Biochemist: How does a small protein grip a surface where aromatic rings sit among charged side chains and exposed backbone? It has to cover the rings while compensating polar groups for the water they lose. Our target is a BolA family transcriptional regulator from Bacteria candidate phyla, and the binder is a 63-residue minibinder.

The target sequence is: MHEDKVAEIQDYLVRRIPDVRVTSHFDFDRDAQRFRIRHGRMATHILFVDEAAVNHHSRDELIHLLDKAVHHLRLTAPEVQVRLTTHGVSVQQAEV

The starting binder is: NDVLLVLPGYEPFRAPPRYIRRMKKALRKYERMEKAGEPMTPRERQLYKDAKLADQALKEAAQ

Folding the sequences together gives this model.
């Protein structure tokens, strides 16, 4: 994923989620940026943002979908993963 | 079989053979570009960085 887009998404997450640390790396199996969202030492959430989704959606659509993703992250347990695709936001159980 | 990879600062994750193949393909491409002195875009530099970290984690998993 383009470095500027990664930084933009990371900045959005930090602004919208209080007291969070965000790191990321590219997931070569999913062709998606994997964002690790850590709330202090207690909870970690995973957000996948497909590179195709960044290329497909307008900036305004991406912001809307990111807001939806953050809403889901706040309501779910850490073992639940959220993914932003060309089709929108989906929620998945972490693979065992 | 999947390989458990541990990247610094991330939770461990299971990398299936497809992950490994795609990561290695990217690594070879960018190593060739670097040796050839070809400029890389910011996206390519980031992918190269991530592929190197994953490859190092793979080598450590094999030890």
């Amino acid at each position: 994923m383009h470095e500027d887009k990664v930084a933009e998404i990371q900045d959005y997450l930090v602004r919208r989620i209080p007291d969070v640390r965000v790191t990321s790396h590219f997931d070569f199996d999913r062709d998606a940026q994997r964002f690790r969202i850590r709330h202090g030492r207690m909870a970690t959430h995973i957000l996948f943002v497909d590179e195709a989704a960044v290329n497909h959606h307008s900036r305004d659509e991406l912001i809307h979908l990111l807001d939806k993703a953050v809403h889901h992250l706040r309501l779910t347990a850490p073992e639940v993963q959220v993914r932003l695709t060309t089709h929108g936001v989906s929620v998945q159980q972490a693979e065992v | 079989n999947d390989v458990l990879l541990v990247l610094p600062g991330y939770e461990p994750f299971r990398a299936p053979p497809r992950y490994i193949r795609r990561m290695k393909k990217a690594l070879r491409k960018y190593e060739r570009m670097e040796k050839a002195g070809e400029p890389m875009t910011p996206r390519e530099r980031q992918l190269y960085k991530d592929a190197k970290l994953a490859d190092q984690a793979l080598k450590e998993a094999a030890q």

Structural biologist: Every structure and outcome here is computed, with no measured affinity behind it. Initially, the binder's two helices meet the target around Phe26, Phe28 and Asp29, while a binder loop lies against target His25 and Arg36. Each mutant is made from, and compared with, the best design so far, the incumbent.

Biochemist: Take Y10M/R43K. What do the original residues touch?

Structural biologist: Binder Tyr10 lies against target Thr23, Ser24, His25 and Arg36, hydrogen bonding to the Ser24 backbone. Binder Arg43 touches target His2 and forms a salt bridge with Glu51. The mutant comes out ahead in the prediction and becomes the incumbent. Met10 loses the hydrogen bond but adds target Arg34 to its contacts, Lys43 keeps both partners, and binder Glu11 gains a hydrogen bond to target Thr44. Flexible methionine may fit this surface well, though neither mutation is isolated.

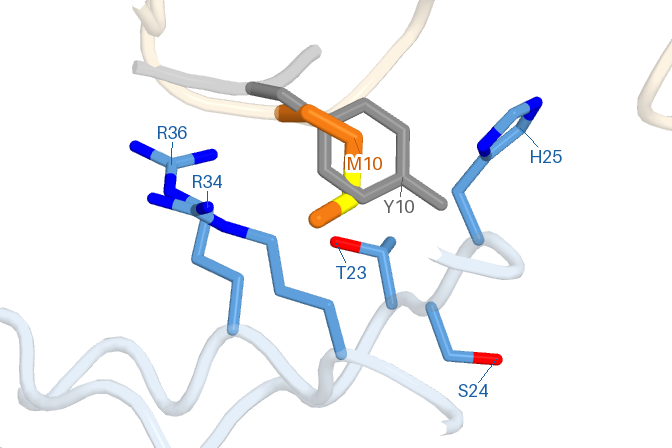
Y10M beside target Thr23, His25, Arg34 and Arg36, with the old side chain gray, the new orange and target residues blue. The close-ups each come from a single predicted structure, whose polar contacts are dashed; the description keeps to bonds found in a majority of the models.

Biochemist: What about L7Y/F13I?

Structural biologist: Binder Leu7 rests on target His25, and Phe13 on target Arg34. Predicted binding is much weaker, with no reliable placement of the binder. Tyrosine may crowd the loop, or isoleucine may cover the arginine less well than a flat ring.

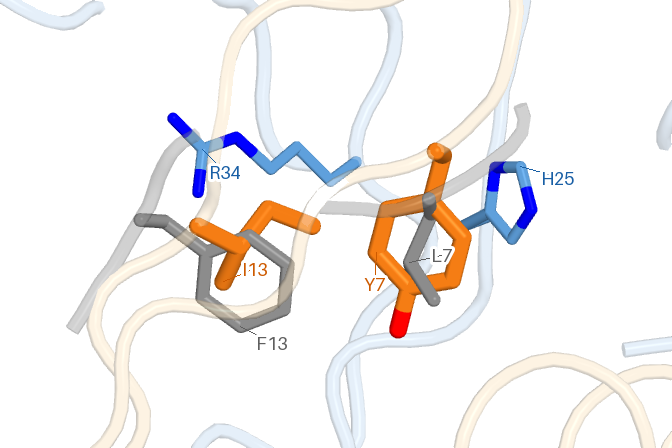
L7Y/F13I near target His25 and Arg34.

Biochemist: And R45Q/D50F, in the second helix?

Structural biologist: Binder Arg45 has no steady partner. Asp50 touches target His25, Phe26 and Phe28, with hydrogen bonds to His25 and the Phe26 backbone. This mutant scores far below the incumbent, and its position is uncertain. Losing those bonds may be costly in this particular sequence.

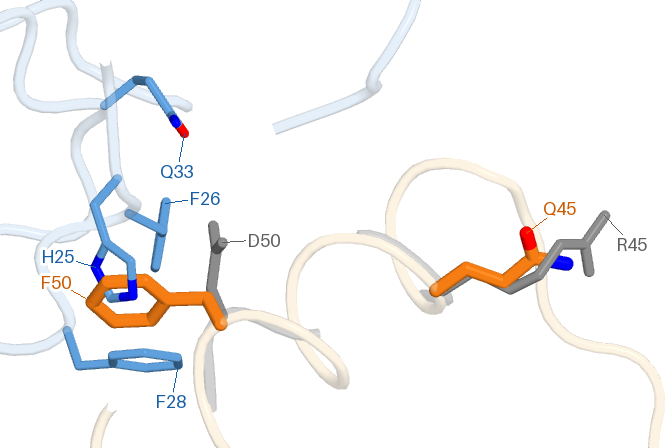
R45Q/D50F laid onto the incumbent's pose, beside target His25, Phe26 and Phe28.

Biochemist: What does R22V/L47M replace?

Structural biologist: Binder Arg22 pairs with target Asp31 and hydrogen bonds to the backbone of Phe28 and Asp29, while Leu47 contacts target Phe26. The change is expected to reduce affinity sharply. No convincing complex emerges, plausibly because valine cannot supply arginine's polar contacts.

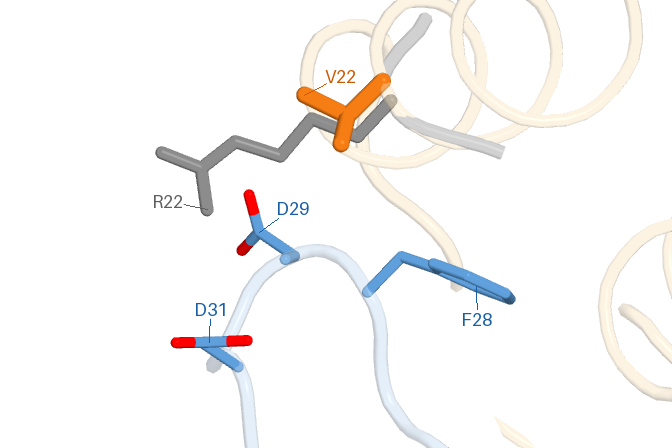
R22V with target Phe28, Asp29 and Asp31.

Biochemist: How does A26G/K43E/L47F/L53Y fare?

Structural biologist: Binder Ala26 and Leu53 graze target Phe28 and His25, respectively; Lys43 pairs with target Glu51, and Leu47 meets target Phe26. It comes out far behind in the prediction, without a settled pose. Placing an acid opposite target Glu51 could cause repulsion, and glycine could loosen the first helix.

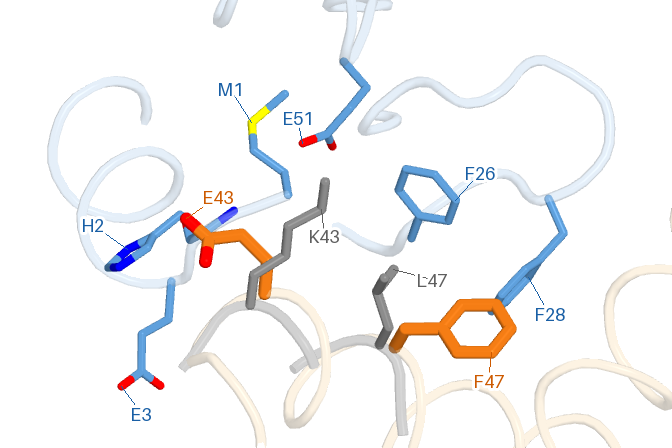
K43E/L47F overlaid on the incumbent's pose, near target Phe26, Phe28 and Glu51.

Biochemist: K43Y/D50M removes two charges. What happens?

Structural biologist: Those binder residues supply the salt bridge to target Glu51 and a hydrogen bond to the target's Phe26 backbone. Predicted binding is far weaker, and no dependable arrangement appears. Tyrosine cannot form that bridge, nor methionine readily replace that bond, so either may contribute.

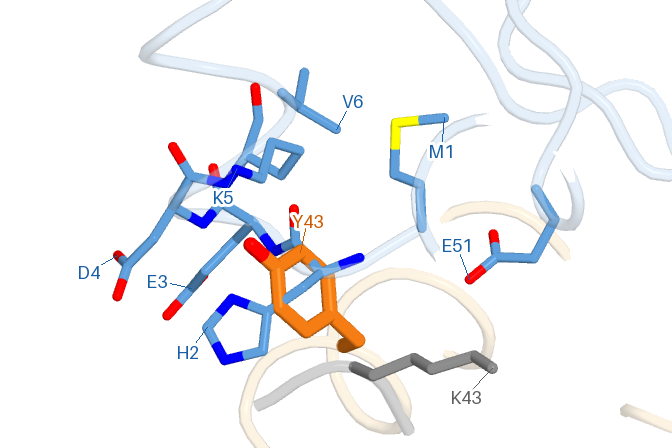
K43Y superimposed on the incumbent's pose, near target His2 and Glu51.

Biochemist: And exchanging the basic residues, R22K/K43R?

Structural biologist: Binder Arg22 holds target Phe28, Asp29 and Asp31, and Lys43 meets target His2 and Glu51. The mutant scores above the incumbent and replaces it. Lys22 keeps its Phe28 and Asp31 contacts but loses the Asp29 backbone bond. Arg43 keeps both partners and adds target Met1, while binder Tyr19 gains a hydrogen bond to target His25. Adding contacts while preserving both salt bridges may explain the gain.

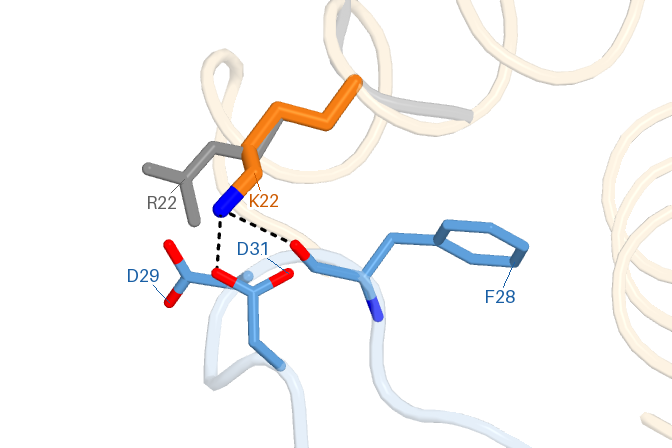
R22K beside target Phe28, Asp29 and Asp31.

Biochemist: What of M10R/E11D/F13L/A51Q?

Structural biologist: Binder Met10 covers target Thr23 through His25, Arg34 and Arg36, and Glu11 engages target Arg36 and Thr44. Phe13 touches target Arg34, and Ala51 target Phe28. These mutations are expected to reduce affinity greatly, and the pose is unresolved. The new arginine may be repelled by the target's arginines, while aspartate may lack glutamate's reach.

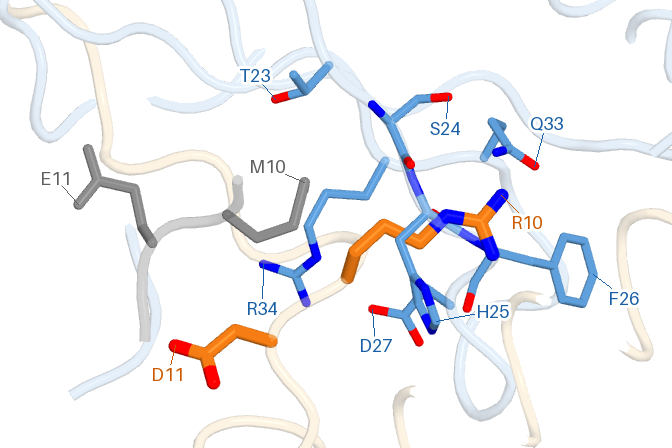
M10R/E11D laid onto the incumbent's pose, near target Thr23, His25 and Arg34.

Biochemist: How about Y19V/R43Y?

Structural biologist: Binder Tyr19 hydrogen bonds to target His25 and lies along Asp27, Phe28 and Asp29; Arg43 pairs with target Glu51. The mutant falls far behind in the prediction, with no trustworthy placement. It probably sacrifices both a broad aromatic contact and a charge pair.

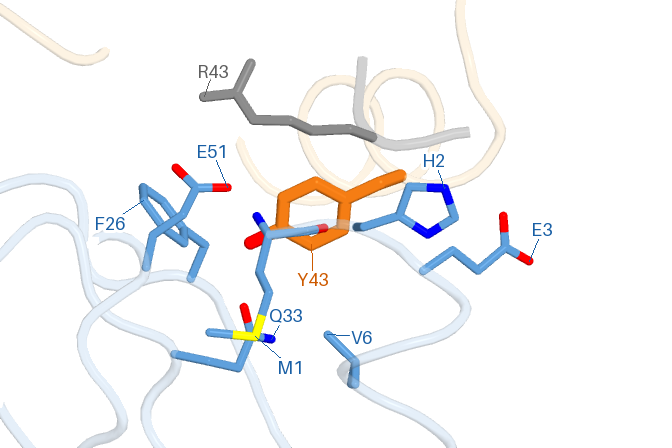
R43Y overlaid on the incumbent's pose, near target Met1, His2 and Glu51.

Biochemist: What does R43I/D50E do?

Structural biologist: Binder Arg43 meets target Met1, His2 and Glu51, and Asp50 meets target His25, Phe26 and Phe28. Predicted binding is much weaker. Glu50 preserves aspartate's contacts, but Ile43 retains only target His2. Binder Tyr19 loses its bond to target His25, although Arg18 gains one to the target's Asp29 backbone. The missing salt bridge seems the likeliest cause.

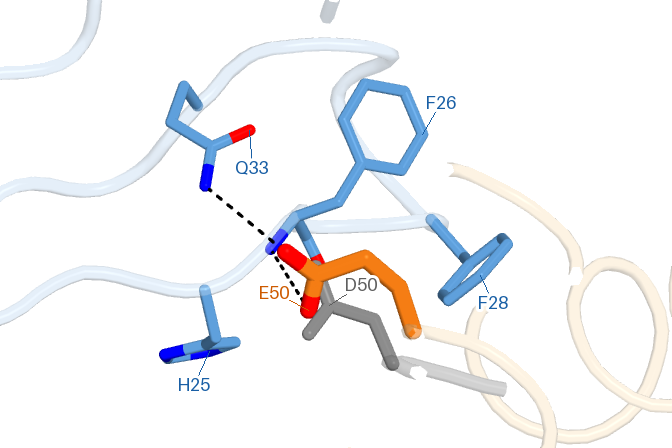
D50E with target His25, Phe26 and Phe28.

Biochemist: And R14W/L53T?

Structural biologist: Binder Arg14 hydrogen bonds to the backbone of target Val96, while Leu53 has no consistent contact. The prediction is about level, so the incumbent stays. Trp14 has no steady partner, Thr53 touches target His25, and binder Tyr19 loses its bond to that histidine. These contacts may be minor, or the changes may cancel.

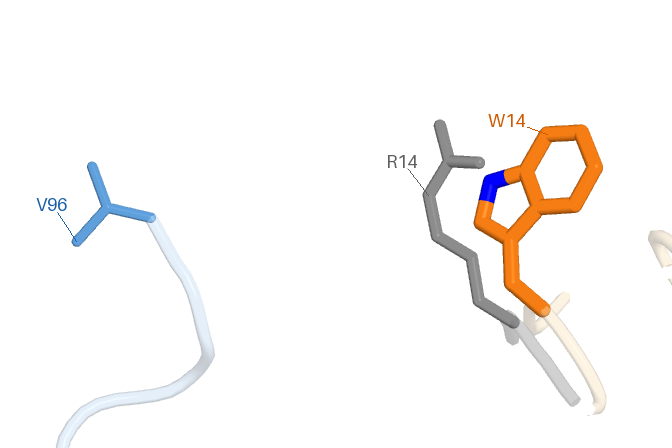
R14W and target Val96.

Biochemist: What happens with two new rings, R43F/A51Y?

Structural biologist: Binder Arg43 bridges to target Glu51, and Ala51 sits against target Phe28. The mutant scores far below the incumbent and cannot be placed confidently. Besides the lost charge, tyrosine may be too large for alanine's space.

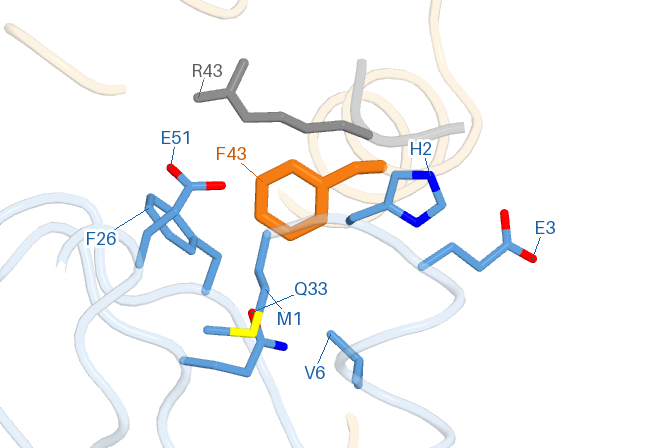
R43F superimposed on the incumbent's pose, near target His2, Phe26 and Glu51.

Biochemist: Back in the loop, what about G9Y/E11N?

Structural biologist: The backbone of binder Gly9 hydrogen bonds to target Thr23 and Arg36, and Glu11 engages target Arg36 and Thr44. A large reduction in affinity is expected, with no clear pose. Tyrosine may distort a loop shape that glycine allows, and asparagine cannot form the salt bridge.

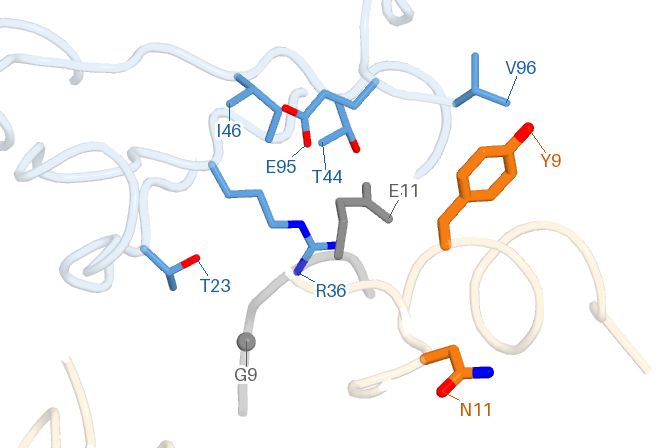
G9Y/E11N laid onto the incumbent's pose, beside target Thr23, Arg36 and Thr44.

Biochemist: And M10T/Y19R?

Structural biologist: Binder Met10 covers the target strands around His25 and Arg36, while Tyr19 lies along target Asp27 through Asp29. This pair comes out far behind in the prediction, its geometry uncertain. Any attraction between arginine and those acids apparently fails to offset the changed packing.

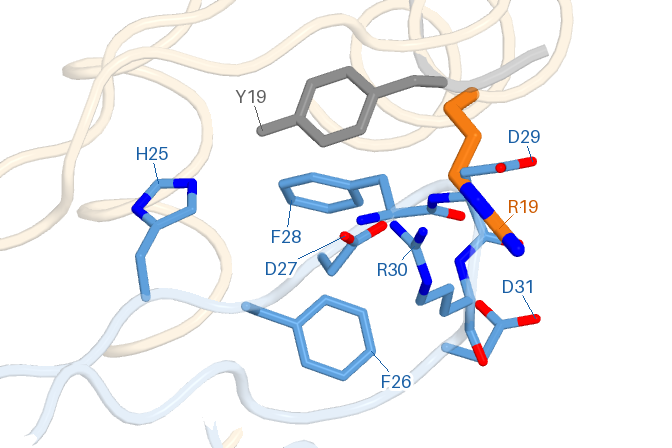
Y19R overlaid on the incumbent's pose, near target Asp27, Phe28 and Asp29.

Biochemist: What does E11D/R18V/A26S/R43V change?

Structural biologist: Binder Glu11, Arg18 and Arg43 form salt bridges with target Arg36, Asp29 and Glu51, respectively, and Ala26 brushes target Phe28. Predicted binding is far weaker, with no well-defined complex. Removing two basic partners and shortening an acidic one probably costs too much charge matching.

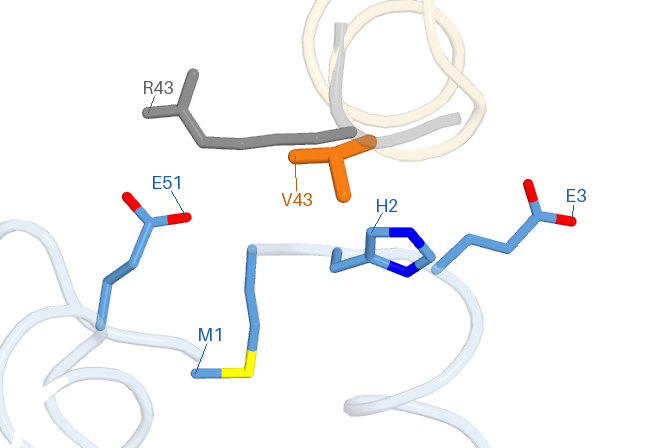
R43V superimposed on the incumbent's pose, beside target His2 and Glu51.

Biochemist: M10D/R43L puts an acid near the target's arginines. What follows?

Structural biologist: Binder Met10 touches target Arg34, Arg36 and Thr23 through His25, while Arg43 pairs with target Glu51. The mutant scores far below the incumbent. Asp10 bridges to both arginines but gives up the Thr23 to His25 stretch, and Leu43 scarcely reaches Glu51. Binder Gly9 and Tyr19 lose bonds to target Arg36 and His25, though Arg18 gains one to the target's Asp29 backbone. The new salt bridges seemingly cannot repay those losses.

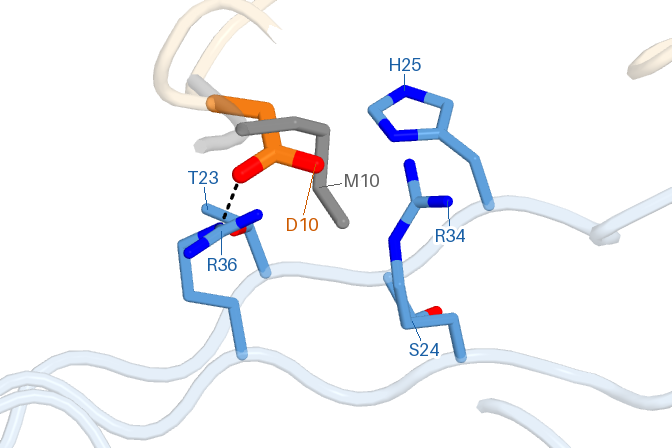
M10D with target His25, Arg34 and Arg36.

Biochemist: How does D2E/M10Y/R45Q/D50F fare?

Structural biologist: Binder Asp2 and Arg45 lack steady partners. Met10 covers the target strands, and Asp50 touches target His25, Phe26 and Phe28, bonding to the Phe26 backbone. The combination is expected to enhance affinity and becomes the incumbent.

The binder shifts. Phe50 contacts the same target rings without the hydrogen bond, Tyr10 touches only target His25, and Glu2 and Gln45 remain unengaged. Binder Leu7 and Gly9 lose their contacts, but Glu11 gains target Thr23 and Arg38, and the Pro12 backbone bonds to target Arg36. Aromatic packing plausibly suits this pose. Since R45Q/D50F scores so poorly in the earlier sequence, its effect appears to depend on the other binder residues.

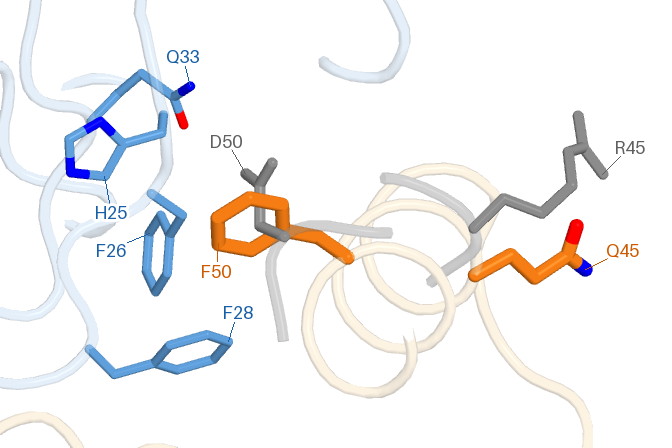
R45Q/D50F beside target His25, Phe26, Phe28 and Gln33.

Biochemist: What about P42K/Q46H?

Structural biologist: Binder Pro42 rests on target Glu3, whose backbone hydrogen bonds to binder Gln46. Predicted binding is much weaker. Lys42 touches target His2 instead, His46 bonds to Glu3 without the earlier backbone contact, and binder Arg43 trades a hydrogen bond to target Gln33 for a salt bridge with Asp31. The original pair may position this helix better, but the contacts hardly explain so large a drop.

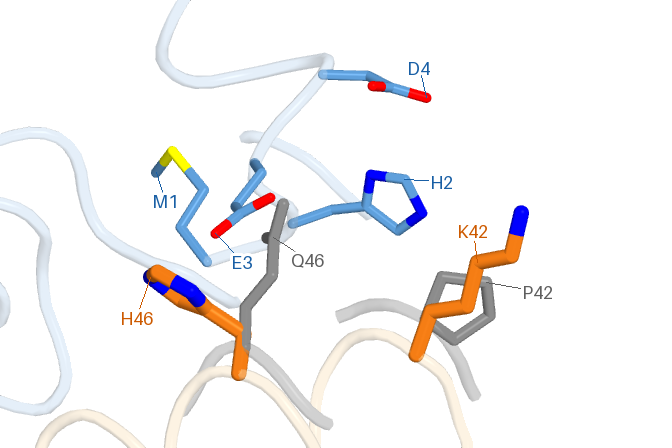
P42K/Q46H near target His2 and Glu3.

Biochemist: And R43L/F50Y?

Structural biologist: Binder Arg43 engages target Gln33 and Glu51, and Phe50 lies against target His25, Phe26 and Phe28. The mutant comes out far behind in the prediction, with no reliable pose. The lost charge is again a suspect, though burying tyrosine's hydroxyl could also cost something.

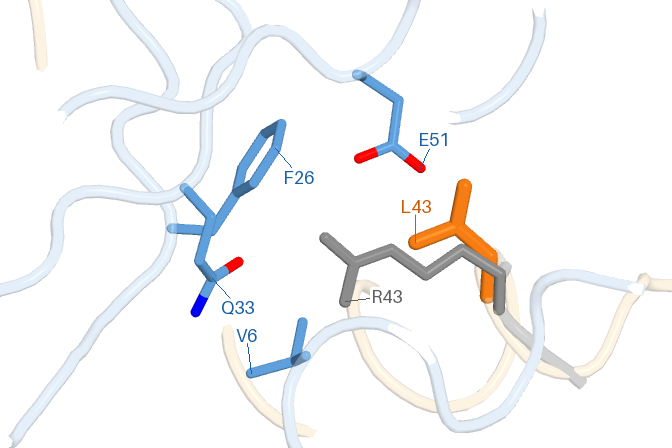
R43L laid onto the incumbent's pose, near target Gln33 and Glu51.

Biochemist: Which design is best overall?

Structural biologist: The incumbent produced by D2E/M10Y/R45Q/D50F, which scores far above the start and has a confidently predicted interface. Binder positions 10 and 43 have reverted, leaving D2E/R22K/R45Q/D50F as the net change.

Its sequence is: NEVLLVLPGYEPFRAPPRYIRKMKKALRKYERMEKAGEPMTPREQQLYKFAKLADQALKEAAQ

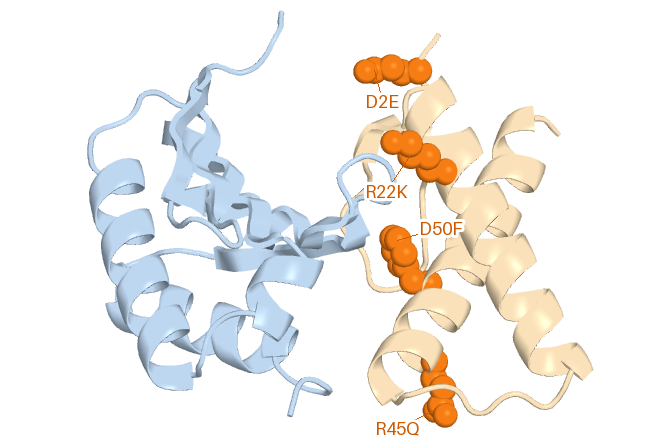
The whole final complex, with the target pale blue, the binder pale orange and side chains that differ from the start as orange spheres.

Biochemist: So what does this target want from a binder?

Structural biologist: The predictions favor aromatic and nonpolar cover for target His25, Phe26 and Phe28, supplied by binder Tyr10, Phe13, Tyr19, Met23, Leu47 and Phe50, with small alanines at 26 and 51. Around that patch they favor matched charges: binder Glu11 facing target Arg36 and Arg38, basic residues at 18 and 22 near target Asp29, and arginine or lysine at 43 facing target Glu51. Binder Pro42 and Gln46 hold the edge at target Glu3.

They disfavor losing the positive charge at binder position 43 most consistently, and also shortening Glu11, replacing Tyr19 or enlarging Ala51. Tyrosine or methionine at 10 fares better than charged or small polar residues. Because the mutations come in groups, these preferences are inferences, and phenylalanine at 50 is favored only with suitable residues elsewhere in the binder.